The site on the DUF2922 domain-containing protein from Moorella thermoacetica posed a mixed chemical problem. A binder had to cover a greasy surface formed by strand residues, a helix face and an adjoining loop, while accommodating the acidic and basic side chains around it. All structures and binding effects described here came from computation, and none is an experimental finding.

Target sequence: MPTKRLELIFQNAAGRRTTLVIQEPRENLTEADVRAAMDLILARNIFTSPGGDLTAITGARIVTRDVTDIIAS

Starting nanobody: QVQLQESGGGLVQAGGSLRLSCAVSGSSSFIIAEGWYRQAPGKQREFVASIILGELAFYRDSVKGRFTISRDNAKNTVYLQMNSLKPEDTAVYYCNAVARADGYTGSYLEYWGQGTQVTVSS

Numbering runs sequentially along each chain, without an antibody scheme. Initially, the binder's CDR2 covered target L20, I22 and I41, its CDR3 lay along the helix from A32 to R44, and its Y37, S50, N96 and E110 made polar contacts with target R44. Each variant was compared with the parent sequence, the best design up to that point.

## Variant 1

Introduced into the binder, I31→L and F58→R were predicted to be neutral. CDR1 position 31 only grazed target R26 either way. In CDR2, arginine gave up the ring's packing against target L20, I41 and F47 but hydrogen-bonded to the I46 backbone, possibly an even trade.

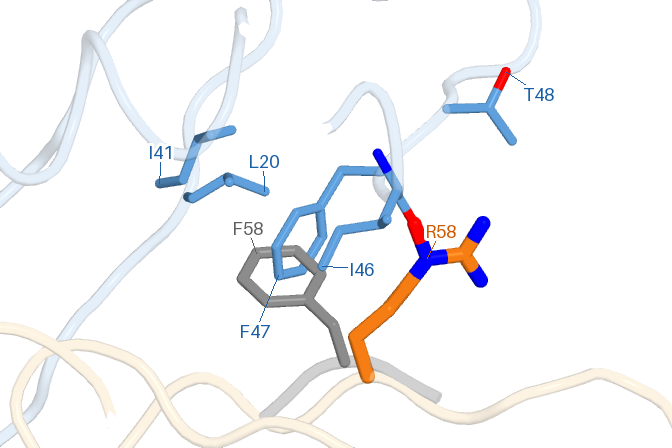
F58→R beside target L20, I41, I46 and F47, with the old side chain gray, the new one orange and target residues blue. Here and below, any dashes link polar atoms that lie close in one sampled model; the text goes by what most predictions agree on, which may be fewer bonds.

## Variant 2

With I32→L and L56→Y in place, the target was predicted to be engaged less well. Leucine in CDR1 added target A37 to A36 and L40, and tyrosine in CDR2 kept L20 and I22. Binder R100, however, lost its packing on the helix, which may have been the cost.

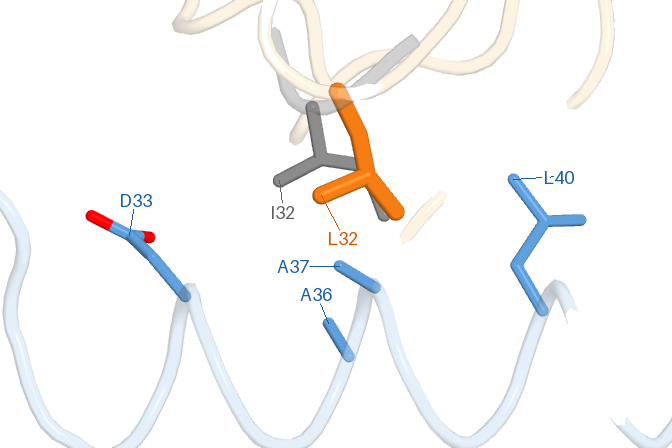
I32→L near target A36, A37 and L40.

## Variant 3

Carrying L53→F and R100→H, the binder was modelled to perform like the parent sequence. The CDR2 phenylalanine reached beyond target I22 and A37 to L6, L29 and D33. Histidine in CDR3 kept the helix packing but exchanged a salt bridge to target D33 for a hydrogen bond, so gain and loss may have cancelled.

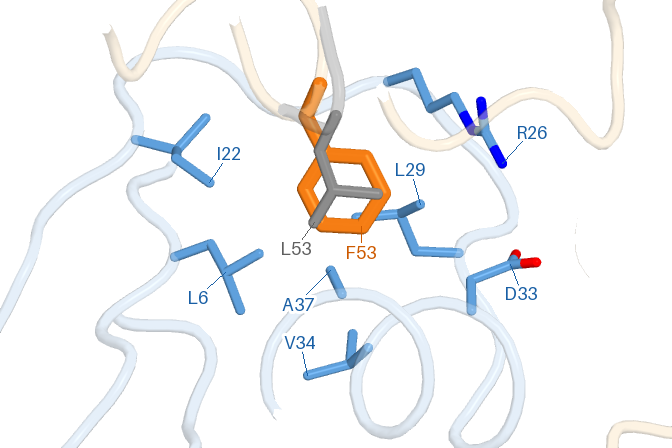
L53→F among target L6, I22, L29, D33 and A37.

## Variant 4

The predicted consequence of L56→F and R100→T was weakened binding. Phenylalanine added target V21, but binder F58 lost target L20. The short threonine merely brushed target D33 and A36, giving up arginine's packing and salt bridge.

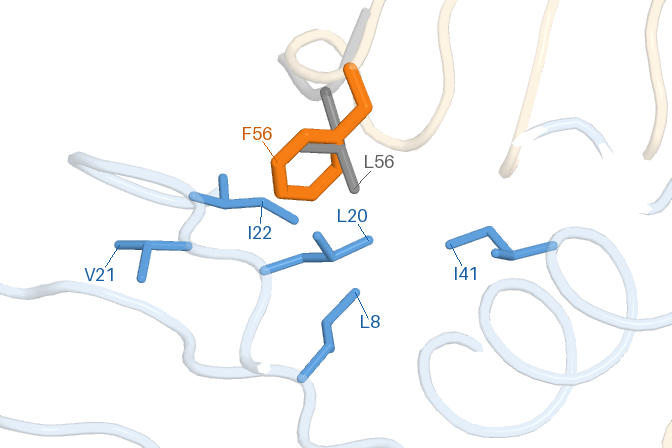
L56→F beside target L20, V21 and I22.

## Variant 5

Together, L53→M and Y104→I were a predicted setback. Methionine extended the packing to target L6 and L29. In CDR3, tyrosine had lain against target R35 and A36 and hydrogen-bonded to D39, whereas isoleucine found no stable contact, making it the likelier culprit.

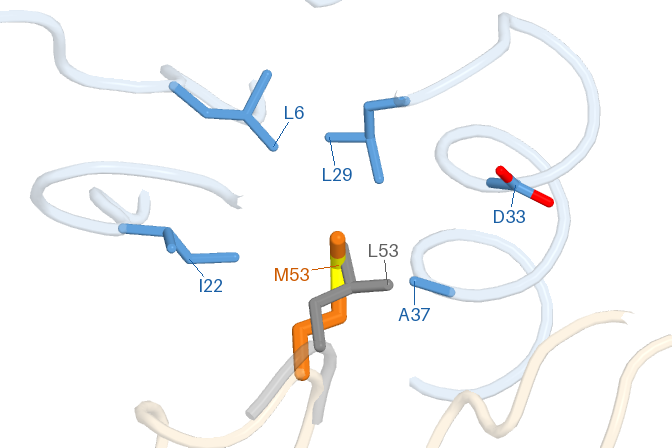
L53→M among target L6, I22, L29 and A37.

## Variant 6

With S29→Y and R100→N, modelled engagement was poorer than the parent's. CDR1 position 29 lost its faint contact with target R26. Asparagine hydrogen-bonded to target D33 without arginine's packing or charge, and binder Y104 let go of target A36 and D39, suggesting a loosened CDR3.

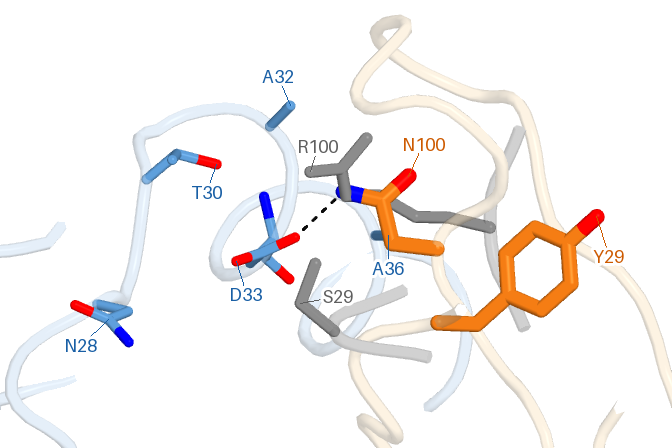
R100→N and S29→Y, with target N28, A32, D33 and A36.

## Variant 7

Given E55→M and R100→G, the binder was predicted to fall far short of the parent sequence. Methionine in CDR2 packed on target I22 as glutamate had. Glycine abandoned the helix, and binder I32 and Y108 lost contacts with target L40. Added loop flexibility may have contributed, though neither replacement was isolated.

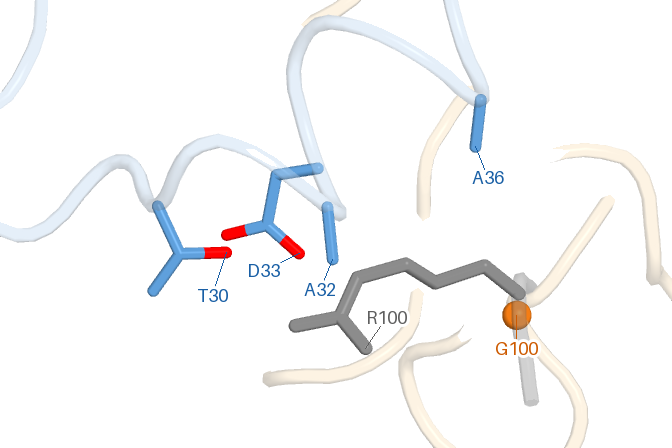
R100→G opposite target A32, D33 and A36.

## Variant 8

The computed consequence of I52→L and N96→Q was weaker binding. Glutamine in CDR3 retained the hydrogen bond to target R44. Leucine in CDR2 kept target I41 but lost A37, so isoleucine's branching may have fitted the helix better.

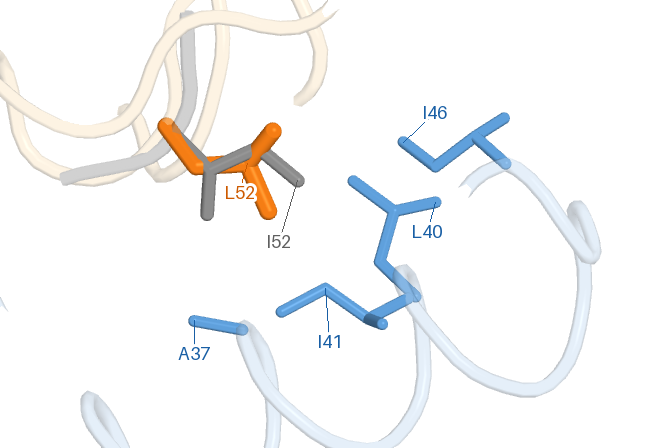
I52→L near target A37 and I41.

## Variant 9

Introducing F58→Y and V98→A made no clear difference to predicted binding. Tyrosine lost target L20 and I41 but hydrogen-bonded to the I46 backbone. The CDR3 alanine hardly reached target L40, which valine had covered, but binder A33 now packed there, perhaps compensating.

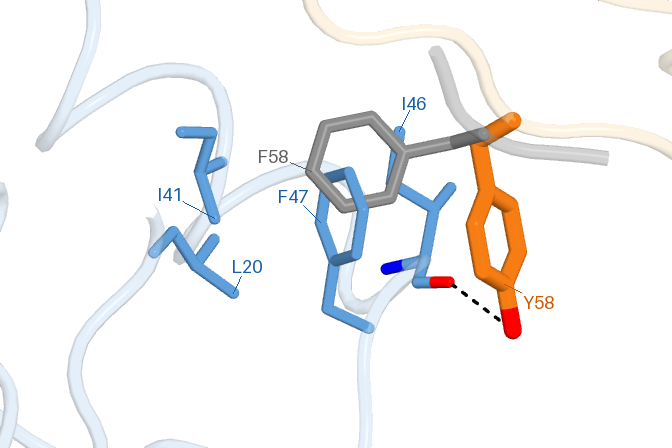
F58→Y beside target L20, I41, I46 and F47.

## Variant 10

With L53→A and V98→I in place, predicted engagement was far worse. No reliable pose emerged, so new contacts could not be read. Alanine was plausibly too short to fill leucine's place against target I22 and A37, though isoleucine might also have crowded L40.

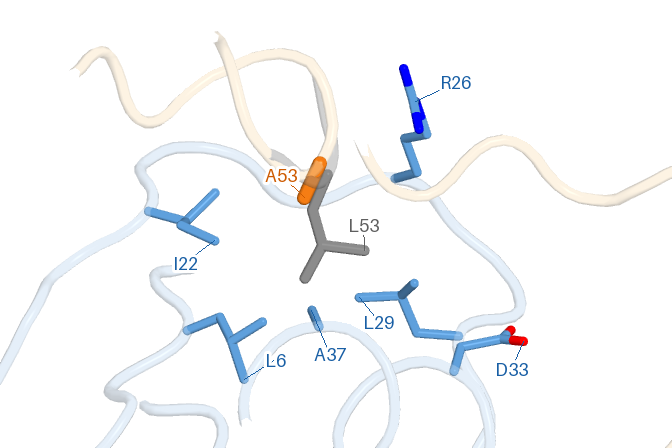
L53→A with target L6, I22, L29 and A37.

## Variant 11

Combining L53→A with Y104→I, the binder was predicted to underperform the parent severely, again without a trustworthy pose. Y104→I had cost less alongside methionine at 53, which pointed to the truncation shared with variant 10.

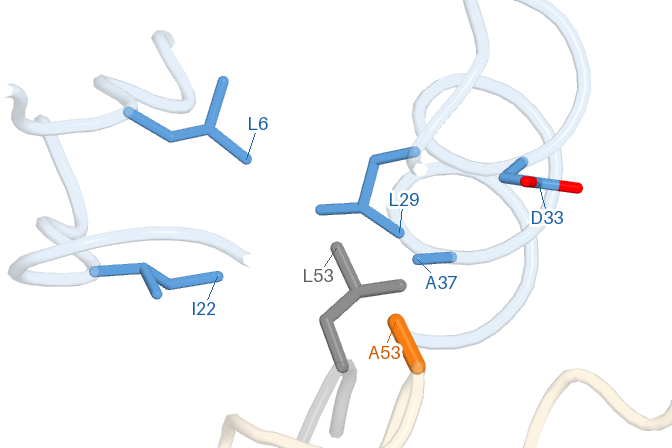
L53→A with target I22, D33 and A37.

## Variant 12

The predicted consequence of G54→D and G106→P was strengthened binding, and both were carried into a new parent sequence. Neither glycine had made steady contact. Aspartate in CDR2 formed a salt bridge with target R26, whose side of the site also gained a hydrogen bond from the binder I31 backbone. Proline made no lasting contact but may have stiffened CDR3, where S107 now hydrogen-bonded to target D39. The credit could not be divided.

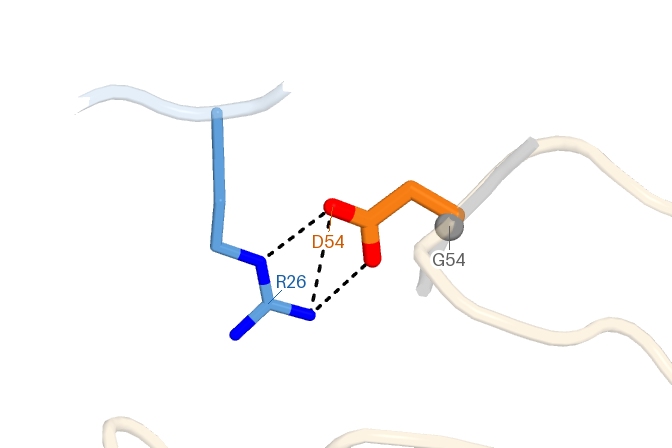
G54→D beside target R26.

## Variant 13

Introduced into this parent, F58→H and R100→A were neutral for modelled binding. Histidine kept target I46 and F47 and added the I46 backbone hydrogen bond. Alanine still touched target D33 but lost the salt bridge. Either histidine compensated, or arginine mattered less in this background.

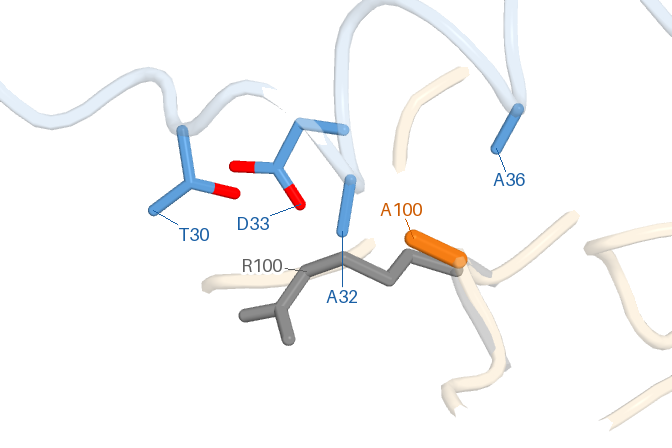
R100→A opposite target A32, D33 and A36.

## Variant 14

With E55→G and S107→E, the target was predicted to be engaged about as well as by the parent. Glycine lost a hydrogen bond to the target Q23 backbone and most of the I22 contact, while glutamate lost serine's bond to target D39. Neither hydrogen bond appeared essential.

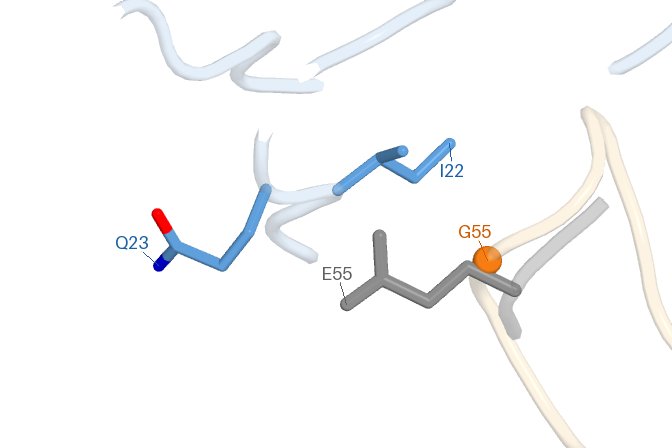
E55→G near target I22 and Q23.

## Variant 15

Bearing L56→I and D102→G, the binder underperformed the parent in the prediction. Isoleucine still packed on target L20 and I22, and the CDR3 aspartate had only grazed A32. Contacts elsewhere shifted both ways, leaving no clear explanation.

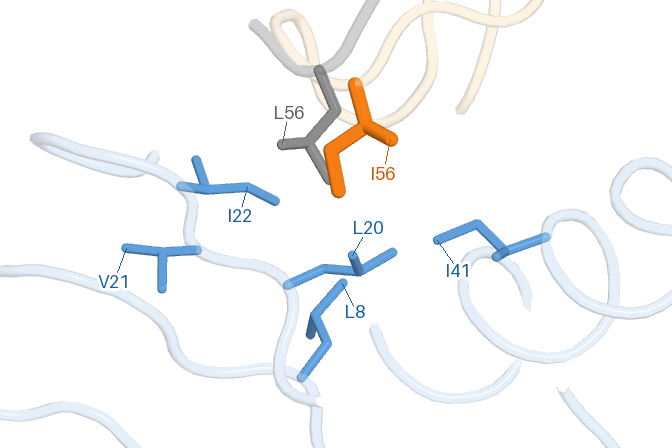
L56→I beside target L20 and I22.

## Variant 16

The expected consequence of S29→G and S107→R was preserved binding. Glycine gave up only a marginal contact with target R26. Arginine packed on target R35 and A36 and turned the D39 hydrogen bond into a salt bridge, but repulsion from nearby R35 may have offset this.

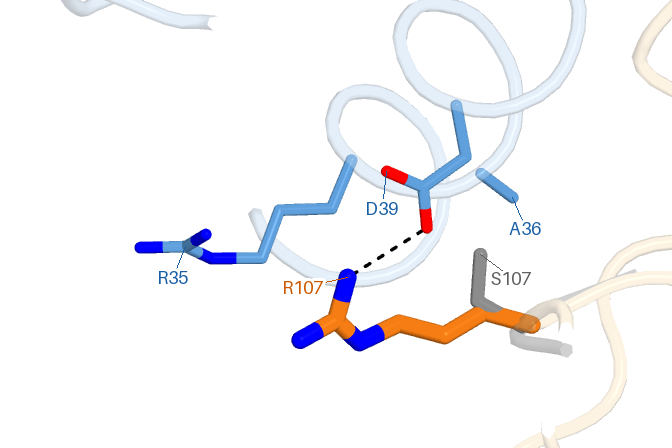
S107→R near target R35, A36 and D39.

## Variant 17

Introduced together, E55→L and F58→V were a large predicted setback. Leucine kept target I22 but lost the Q23 backbone bond, a loss tolerated with glycine. Valine still packed on target I46 and F47. The contacts did not explain so steep a fall, although variant 7 had also placed a hydrophobic residue at 55.

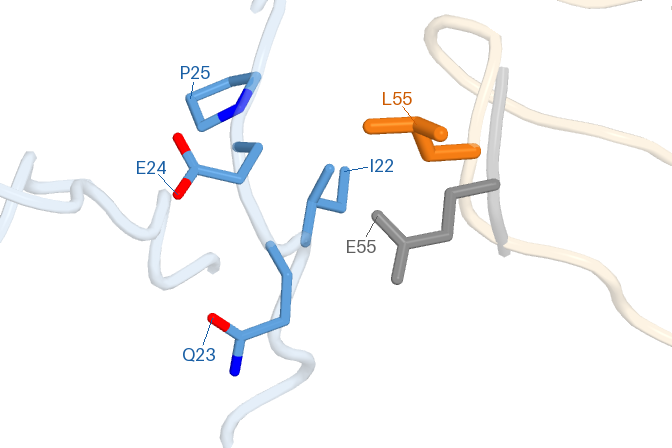
E55→L near target I22 and Q23.

## Variant 18

With F58→T and G103→R in place, modelled engagement surpassed the parent's, and both were kept. Threonine retained target I46 and F47 and hydrogen-bonded to the I46 backbone, as the similarly shaped valine could not. In CDR3, where glycine had made no steady contact, arginine formed a salt bridge with target D33 and a hydrogen bond to the N28 backbone. Either replacement, or both, could have supplied the gain.

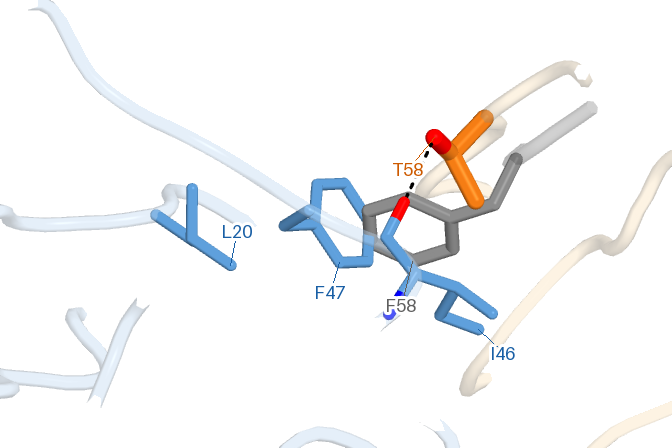
F58→T beside target L20, I46 and F47.

## What the target wanted

Variant 18 was the best design, carrying G54→D, F58→T, G103→R and G106→P. Its predicted binding was far better than the starting nanobody's, and its interface was modelled with confidence.

Final sequence: QVQLQESGGGLVQAGGSLRLSCAVSGSSSFIIAEGWYRQAPGKQREFVASIILDELATYRDSVKGRFTISRDNAKNTVYLQMNSLKPEDTAVYYCNAVARADRYTPSYLEYWGQGTQVTVSS

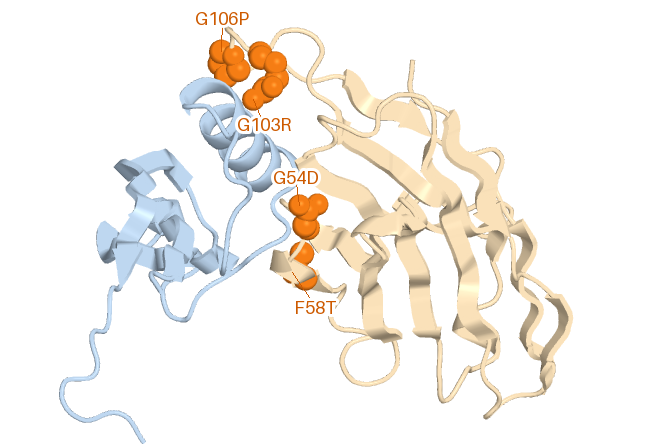
The whole final complex, with the target pale blue, the binder pale orange and side chains differing from the start as orange spheres.

The predictions favored a hydrophobic center, with binder I32, I52, L53, L56, V98 and Y108 covering target L20, I22, A36, A37, L40 and I41. Position 53 appeared to need at least leucine's bulk, and every variant that altered 32, 52 or 56 fared worse, though always with a second replacement. At 58, a hydrogen-bond donor for the target I46 backbone seemed able to stand in for the phenyl ring.

Around that center, the predictions favored complementary charge: binder D54 against target R26, binder R100 and R103 against target D33, and binder E110, helped by Y37 and N96, against target R44. Proline suited CDR3 position 106, which finally packed on target R35 and A36. Judging from paired replacements, the choices to avoid were alanine at 53, methionine or leucine at 55, isoleucine at 104, and glycine, threonine or asparagine at 100.